Q: The target is a bacterial phosphoglycolate phosphatase.

Target sequence: MIRNIIFDWSGTLVDDLPAVWNATNYVLAQAERAEMTLEQFRAEFCLPFTIFYDRHTPHVPLAQLESWFHSRFRQVQDSVRELPHARQFLQFCRDRNLRTFLLSTVHRDHFAVQLALTGFQPYLDKPYVNVWDKRKKIHEILTENHLEPTETLFVGDMQHDIETAKHGGIHSCAVLTGYNTLAQLRAADPDLIVEHLGELRELLERNGLELKPRPKPLVESNGPVVTVGGLIFDAQNRVLLVRTHKWSNLWGIPGGKVKLGETCEAALRRELKEETNLDIHHIQFVLAQDCINSKEFYREAHFVLLNYTCRGPLSPAVKLNDEAREFRWVALDQALAMDVNQPTRTLLLASADTHLVVSGNAPQP

Starting minibinder: NDDDDDDELFEFLKRKAIEYLKRNKPGFELDDVIRLNKDEFVIIDKEGRFFYAQHKDGKELNLTYPER

This is the structural model for those sequences.
Amino acid sequence: MIRNIIFDWSGTLVDDLPAVWNATNYVLAQAERAEMTLEQFRAEFCLPFTIFYDRHTPHVPLAQLESWFHSRFRQVQDSVRELPHARQFLQFCRDRNLRTFLLSTVHRDHFAVQLALTGFQPYLDKPYVNVWDKRKKIHEILTENHLEPTETLFVGDMQHDIETAKHGGIHSCAVLTGYNTLAQLRAADPDLIVEHLGELRELLERNGLELKPRPKPLVESNGPVVTVGGLIFDAQNRVLLVRTHKWSNLWGIPGGKVKLGETCEAALRRELKEETNLDIHHIQFVLAQDCINSKEFYREAHFVLLNYTCRGPLSPAVKLNDEAREFRWVALDQALAMDVNQPTRTLLLASADTHLVVSGNAPQP
Amino acid sequence: NDDDDDDELFEFLKRKAIEYLKRNKPGFELDDVIRLNKDEFVIIDKEGRFFYAQHKDGKELNLTYPER
């Protein structure tokens, strides 16, 4: 039974990535190095951050790098926001009388500002900040607070967090809301990977605060999970692709699970509205795909993917929710040249031939 | 100093908050105080606990920290 949770701050409870990226690019510029795009920065980011500096700015002393970073970070940190589900998870910890600790590399002064911005102080029993290497601190935290390792969970978004948990002999949960990619997190071999803190809360509620190894599909039926996905066409016959961390940062289509008592068409309309803000029409079924423990997906799962084509409004105004990081309207042949996940590639190929295959069989609105 | 009244108010409220914490939080020993703005500051003890203080022009000083 979990009784204690140790959190990372950045990428776990708060989204500070824009501010960190801005401050790091300032440091790179001052060190006469090329600035990074956000995607390059995500790929290069690592802890302890001295590894990043040794790689990219070895000619500048650490004290100078830190001075540049903190001077810019103070200017931009007002952009730091709580992550979705973080407040609800912290409230859940408080409601269940879980002890809560923070272990973070964040500078103490910046943490004080961000604490005021988020209002998270009532939820954090004891923060340990200004820590350069979390692995050196973990045993002190466990001893000082009398935390039983078998009852203690580390929740973080980076390989360093998982390494820290292992060094302390405690349980580990990786979240996909922060800095590291799914591939990086898998390489660290955490006890659990979840999309966000909302998923962790549901798991802990369902299991009476017990952790489980990577479970069977989330549905208690132990059957395959039925999902719907839509390849949305615009007025120029371009298709909408979205890029998600859940699918290894590959391009795919919007969609999600069919709920109990919901028709597949209702699920498709609901999911696409939630994920893209688009009202769709002219829904046509294309194919069903078996997706069994795909390595592209963030966890072990058995999906039956029901794939549809559909049309968006004449003047589509895509507004992504938290599930996708980016979207693109592309011509169908251009979509086939992109780094799409395997089920999406299959759907794109099938849709290129749809009028030859679909005549006489497809439902029409 | 243009901000002398604000600095005097801050020092007064800081002292009151520290006195309250000494009386009401077992093991409290002051480490640092970080002033965020005119209305807000953070008190840090030697155990690393953070105590968030907020007021409105010296009125309604409120301290926020975990109750356990």

A: Every structure and binding outcome here comes from computation, not from measurement.

Q: What does the binder mutation F50R do in the first trial?

A: Computed binding goes down sharply. F50, on the binder's third strand, nestles among target R108, F111, A112, L115, P127 and V129, and its backbone hydrogen-bonds to Q121. The arginine variant has no reliable placement, probably because a charge suits this largely nonpolar patch poorly.

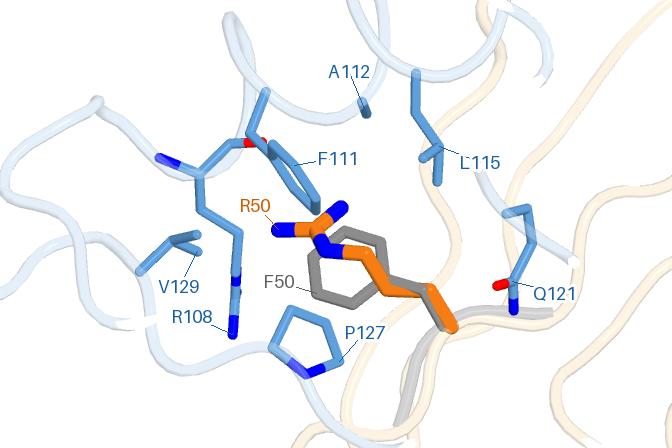
F50R laid onto the earlier pose near target F111, L115 and P127, with the old side chain gray, the new one orange and target residues blue. Dashes in these pictures mark polar contacts in a single prediction; the text goes by what most predictions agree on, which may be fewer bonds.

Q: And I44Y, on the second strand?

A: It is predicted to destabilize the complex. I44 rests against target R108, whereas with tyrosine the binding arrangement becomes uncertain. The larger ring may not fit there.

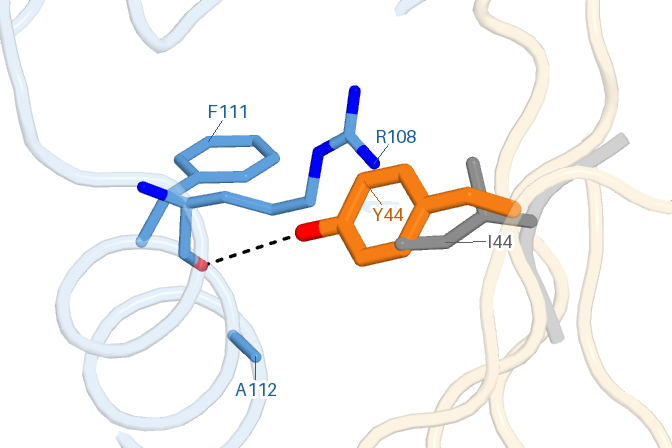
I44Y with target R108, F111 and A112.

Q: How does N62D, on the fourth strand, fare?

A: Computed binding stays about level. Neither asparagine nor aspartate keeps a lasting contact with the target, so the added charge seems to matter little.

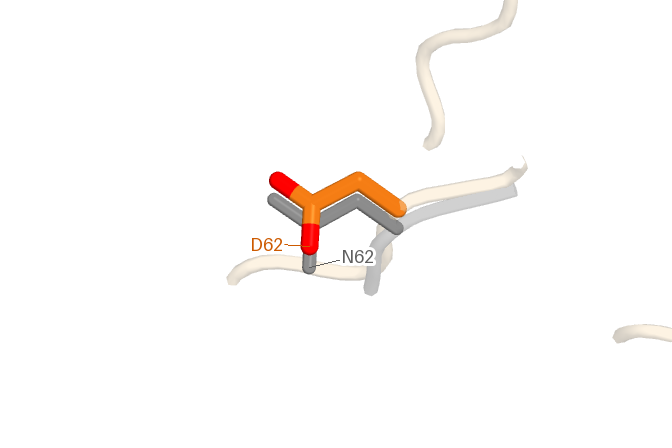
N62D, with no target residue close enough to draw.

Q: What about R49Q, on the third strand?

A: Computed binding goes up, making this the new baseline. R49 only grazes target D125, while glutamine hydrogen-bonds to target Q121 and the backbone of D125. A shorter, neutral amide appears better placed to reach these partners.

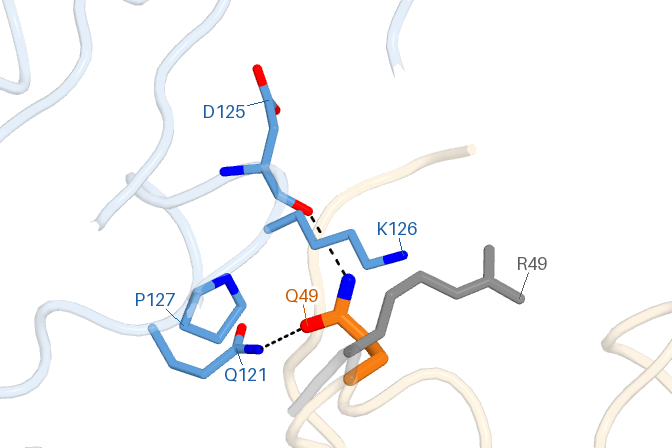
R49Q with target Q121, D125, K126 and P127.

Q: What happens with F50Y?

A: Predicted stability hardly changes, and F50 stays. Tyrosine keeps the packing against target F111, A112, L115, P127 and V129. It gains a hydrogen bond to the backbone of R108 but loses the one to Q121. Keeping the aromatic ring probably preserves the fit.

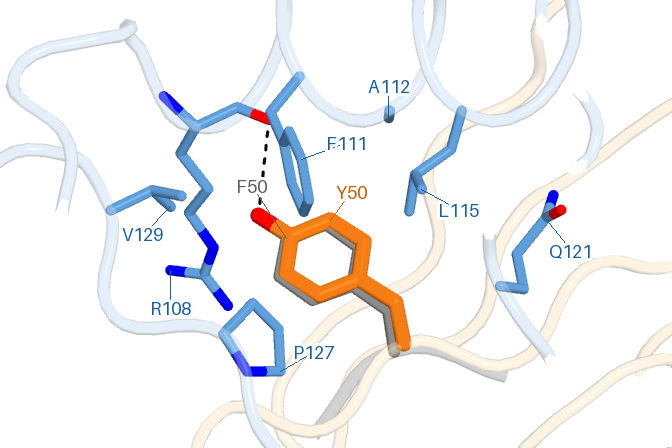
F50Y among target R108, F111, A112, L115 and P127.

Q: How does D31E/E40Q/F51Y compare with the baseline?

A: Computed binding is much the same, so the trio is left behind. On the first strand, D31's salt bridge to target R108 dwindles to a glancing contact. Binder positions 40 and 51 lose faint contacts with target A116 and Q121, respectively. Binder V42 also leaves A112, and Q49 loses its bond to Q121. The contacts don't explain why these losses cost so little.

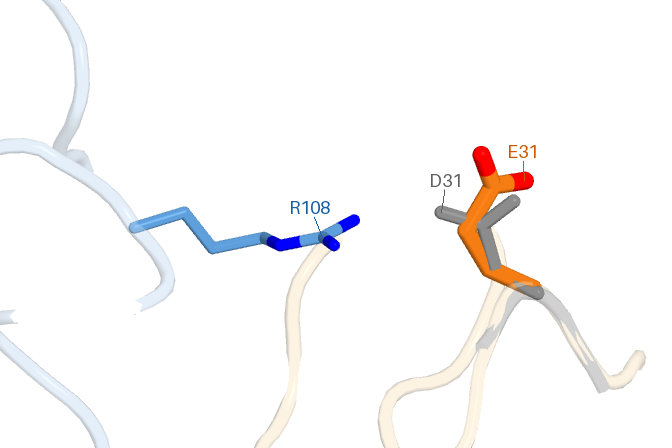
D31E beside target R108.

Q: And L36V/E40Q/Q49D?

A: Together they are predicted to destabilize the complex greatly. In the baseline, L36 on the first strand lies against target A112 and V113, E40 brushes A116, and Q49 bonds to Q121 and D125. The variant has no dependable binding arrangement. Aspartate at 49 might be repelled by target D125, but this trial cannot separate the mutations.

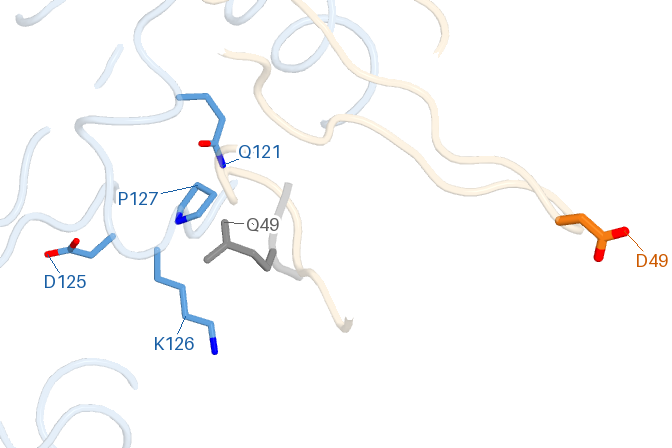
Q49D laid onto the earlier pose near target Q121, D125 and K126.

Q: What does G48L do on the third strand?

A: Computed binding goes far down. G48 just grazes target P127, and the leucine variant cannot be placed with confidence. There may be no room for a side chain, or the backbone may need a shape that glycine adopts most easily.

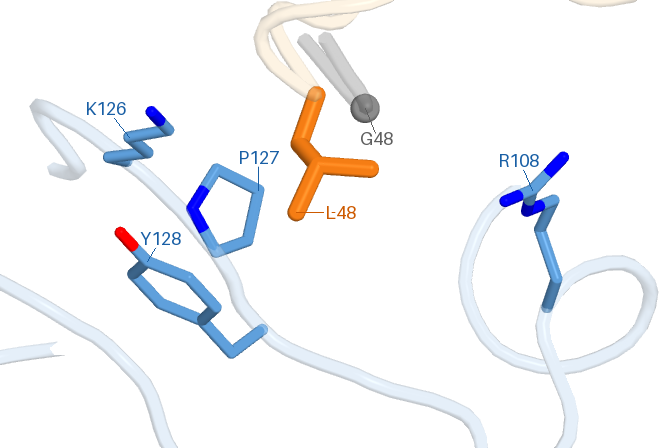
G48L with target R108, K126, P127 and Y128.

Q: What comes of D31E/E40Q/Y52V?

A: This set is predicted to stabilize the complex and becomes the baseline. On the third strand, Y52 leans on target A116, whereas valine settles against L115 and Q121. E31 gives up the salt bridge to target R108, Q40 still brushes A116, and binder L36 loses A112. Since D31E/E40Q brought no gain alongside F51Y, Y52V is a plausible contributor, perhaps through a snugger fit, but it is never tested alone.

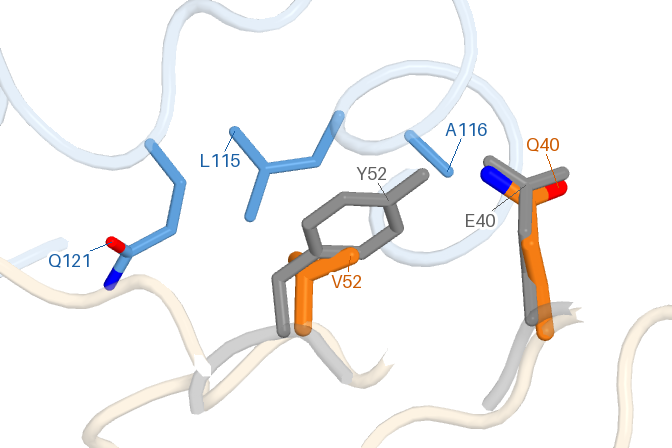
Y52V and E40Q with target L115, A116 and Q121.

Q: What is the result of F50I?

A: Computed binding goes down steeply. No trustworthy arrangement replaces F50's packing between the target helix and P127 and V129. With arginine also costly and tyrosine tolerated, the site seems to need a flat aromatic ring, not just a nonpolar group.

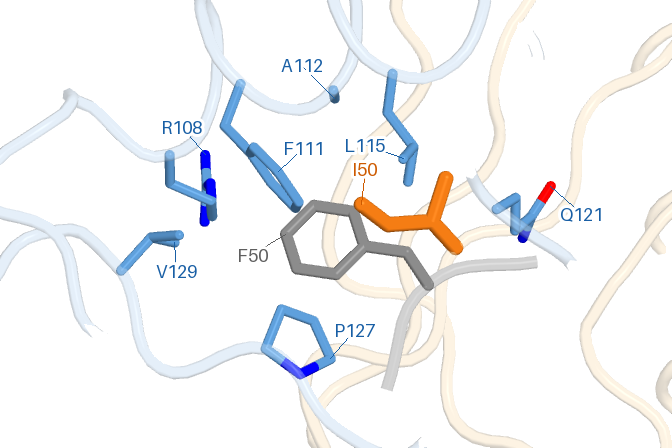
F50I among target F111, A112, L115, P127 and V129.

Q: And L36F/F51Y/R68W?

A: The prediction is a strongly destabilized complex. Beforehand, L36 touches target V113 and F51 skims Q121. R68, in the binder's tail, forms a salt bridge with target D125 and a hydrogen bond to the backbone of L98. The variant's position is uncertain. Crowding at 36 or losing the charge at 68 could be responsible, but neither is isolated.

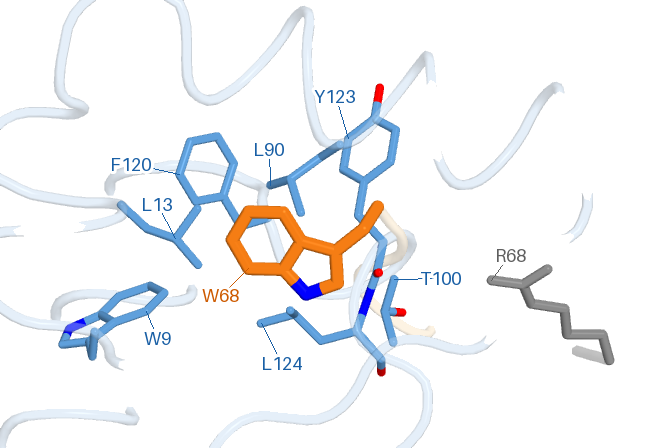
R68W laid onto the earlier pose near target W9, F120, Y123 and L124.

Q: How does L36V do by itself?

A: Computed binding goes up, and valine joins the baseline. Where leucine touches only target V113, valine meets V113, A116 and L117. Binder I34 gains packing on A112, and Q40 bonds to the backbone of A116, suggesting that the smaller residue lets the sheet sit closer to the helix. The gain comes even though binder D32 nears the like-charged D109, P66 leaves L124 and R68 loses its bond to L98. It also casts suspicion on Q49D in the earlier trio, although the baseline differed then.

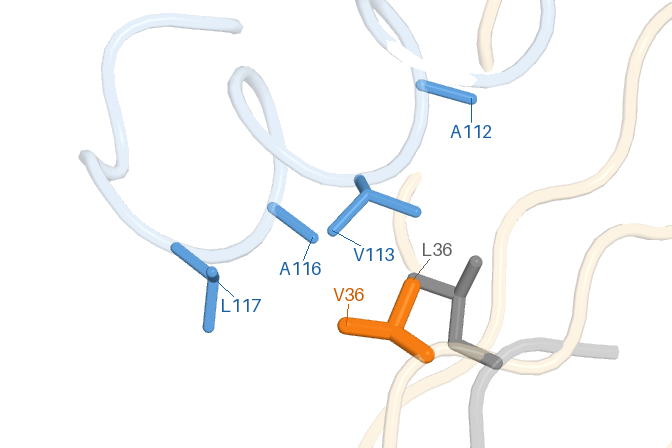
L36V with target A112, V113, A116 and L117.

Q: What about E31V?

A: Computed binding holds steady, and E31 remains. Both side chains merely skim target R108, so there is apparently little to lose.

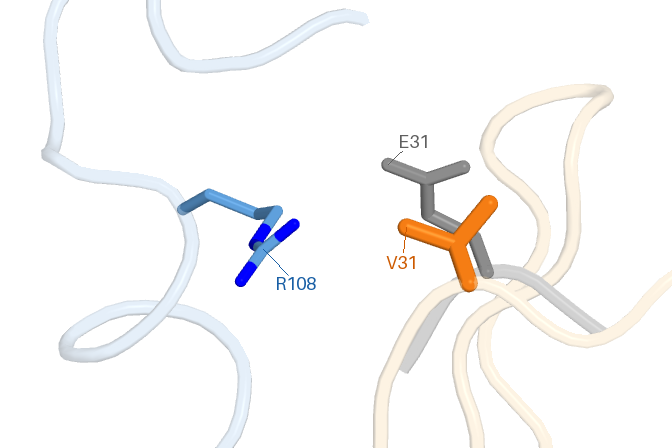
E31V beside target R108.

Q: What does P66I do in the binder's tail?

A: It is predicted to destabilize the complex. Isoleucine keeps proline's packing on target D125 and adds P122, but binder E47 and Q49 lose their backbone-involving hydrogen bonds to target K126 and D125. Proline's rigidity may help hold this edge in place.

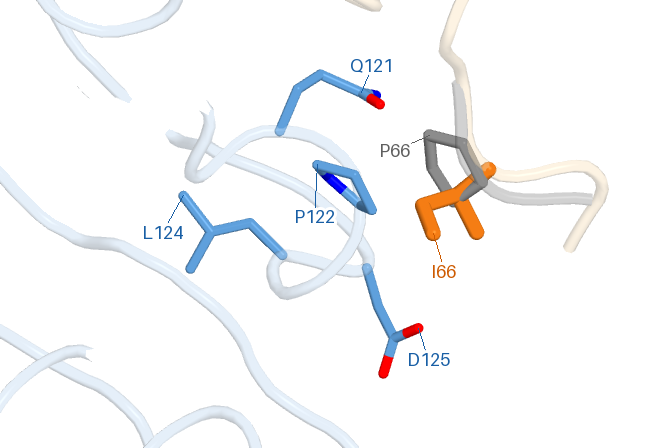
P66I with target Q121, P122, L124 and D125.

Q: And F51Y alone?

A: Computed binding is essentially unchanged, so F51 stays. Neither ring engages the target steadily. That points toward L36F or R68W as the trouble in their shared trial.

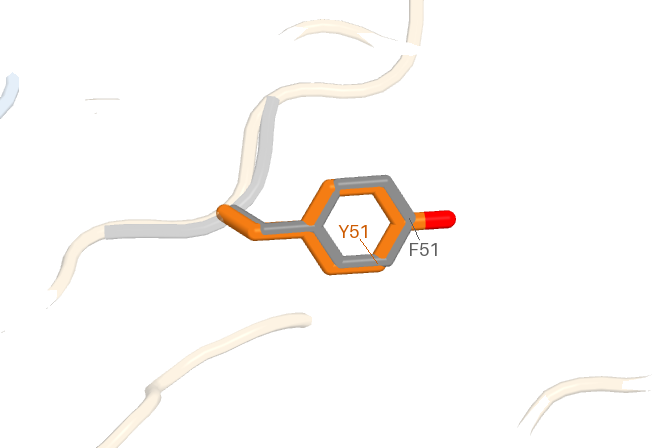
F51Y, with no target residue near enough to draw.

Q: Which design comes out best overall?

A: The one carrying D31E/L36V/E40Q/R49Q/Y52V. Its computed binding is far above that of the start, and its interface is predicted with confidence.

Final minibinder: NDDDDDDELFEFLKRKAIEYLKRNKPGFELEDVIRVNKDQFVIIDKEGQFFVAQHKDGKELNLTYPER

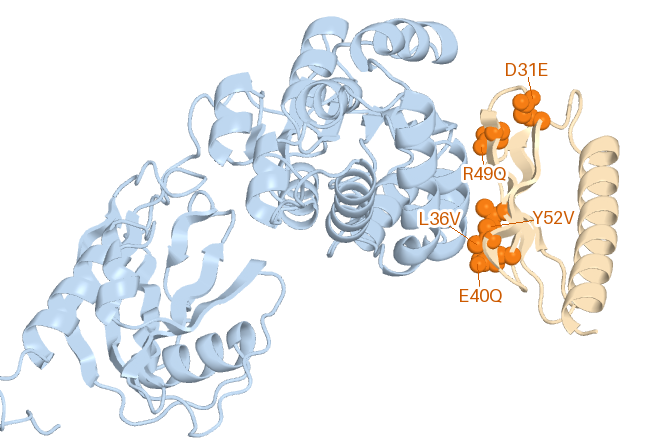
The final complex, with the target pale blue, the binder pale orange and side chains that differ from the start as orange spheres.

Q: What does this target want from a binder?

A: The predictions favor a sheet with a nonpolar face against the target helix spanning R108 to L117. At its center is an aromatic ring, phenylalanine or tyrosine, at binder position 50. Compact nonpolar side chains surround it: I34, V36, V42, I44 and V52, with valine preferred over leucine at 36.

At the edges, the favored design has glycine at 48, proline at 66 and a neutral amide at 49 that bonds to the backbone of target D125. Binder D32 pairs with target R108, Q40 bonds to A116, T64 rests on P122, and the backbones of E47 and Y65 bond to K126 and Q121. Binder positions 31, 51 and 62 tolerate the substitutions tried.

The predictions argue against arginine or isoleucine at 50, added bulk at 44 or 48, and isoleucine at 66. Aspartate at 49, phenylalanine at 36 and tryptophan at 68 are also suspect, though each appears only in combination.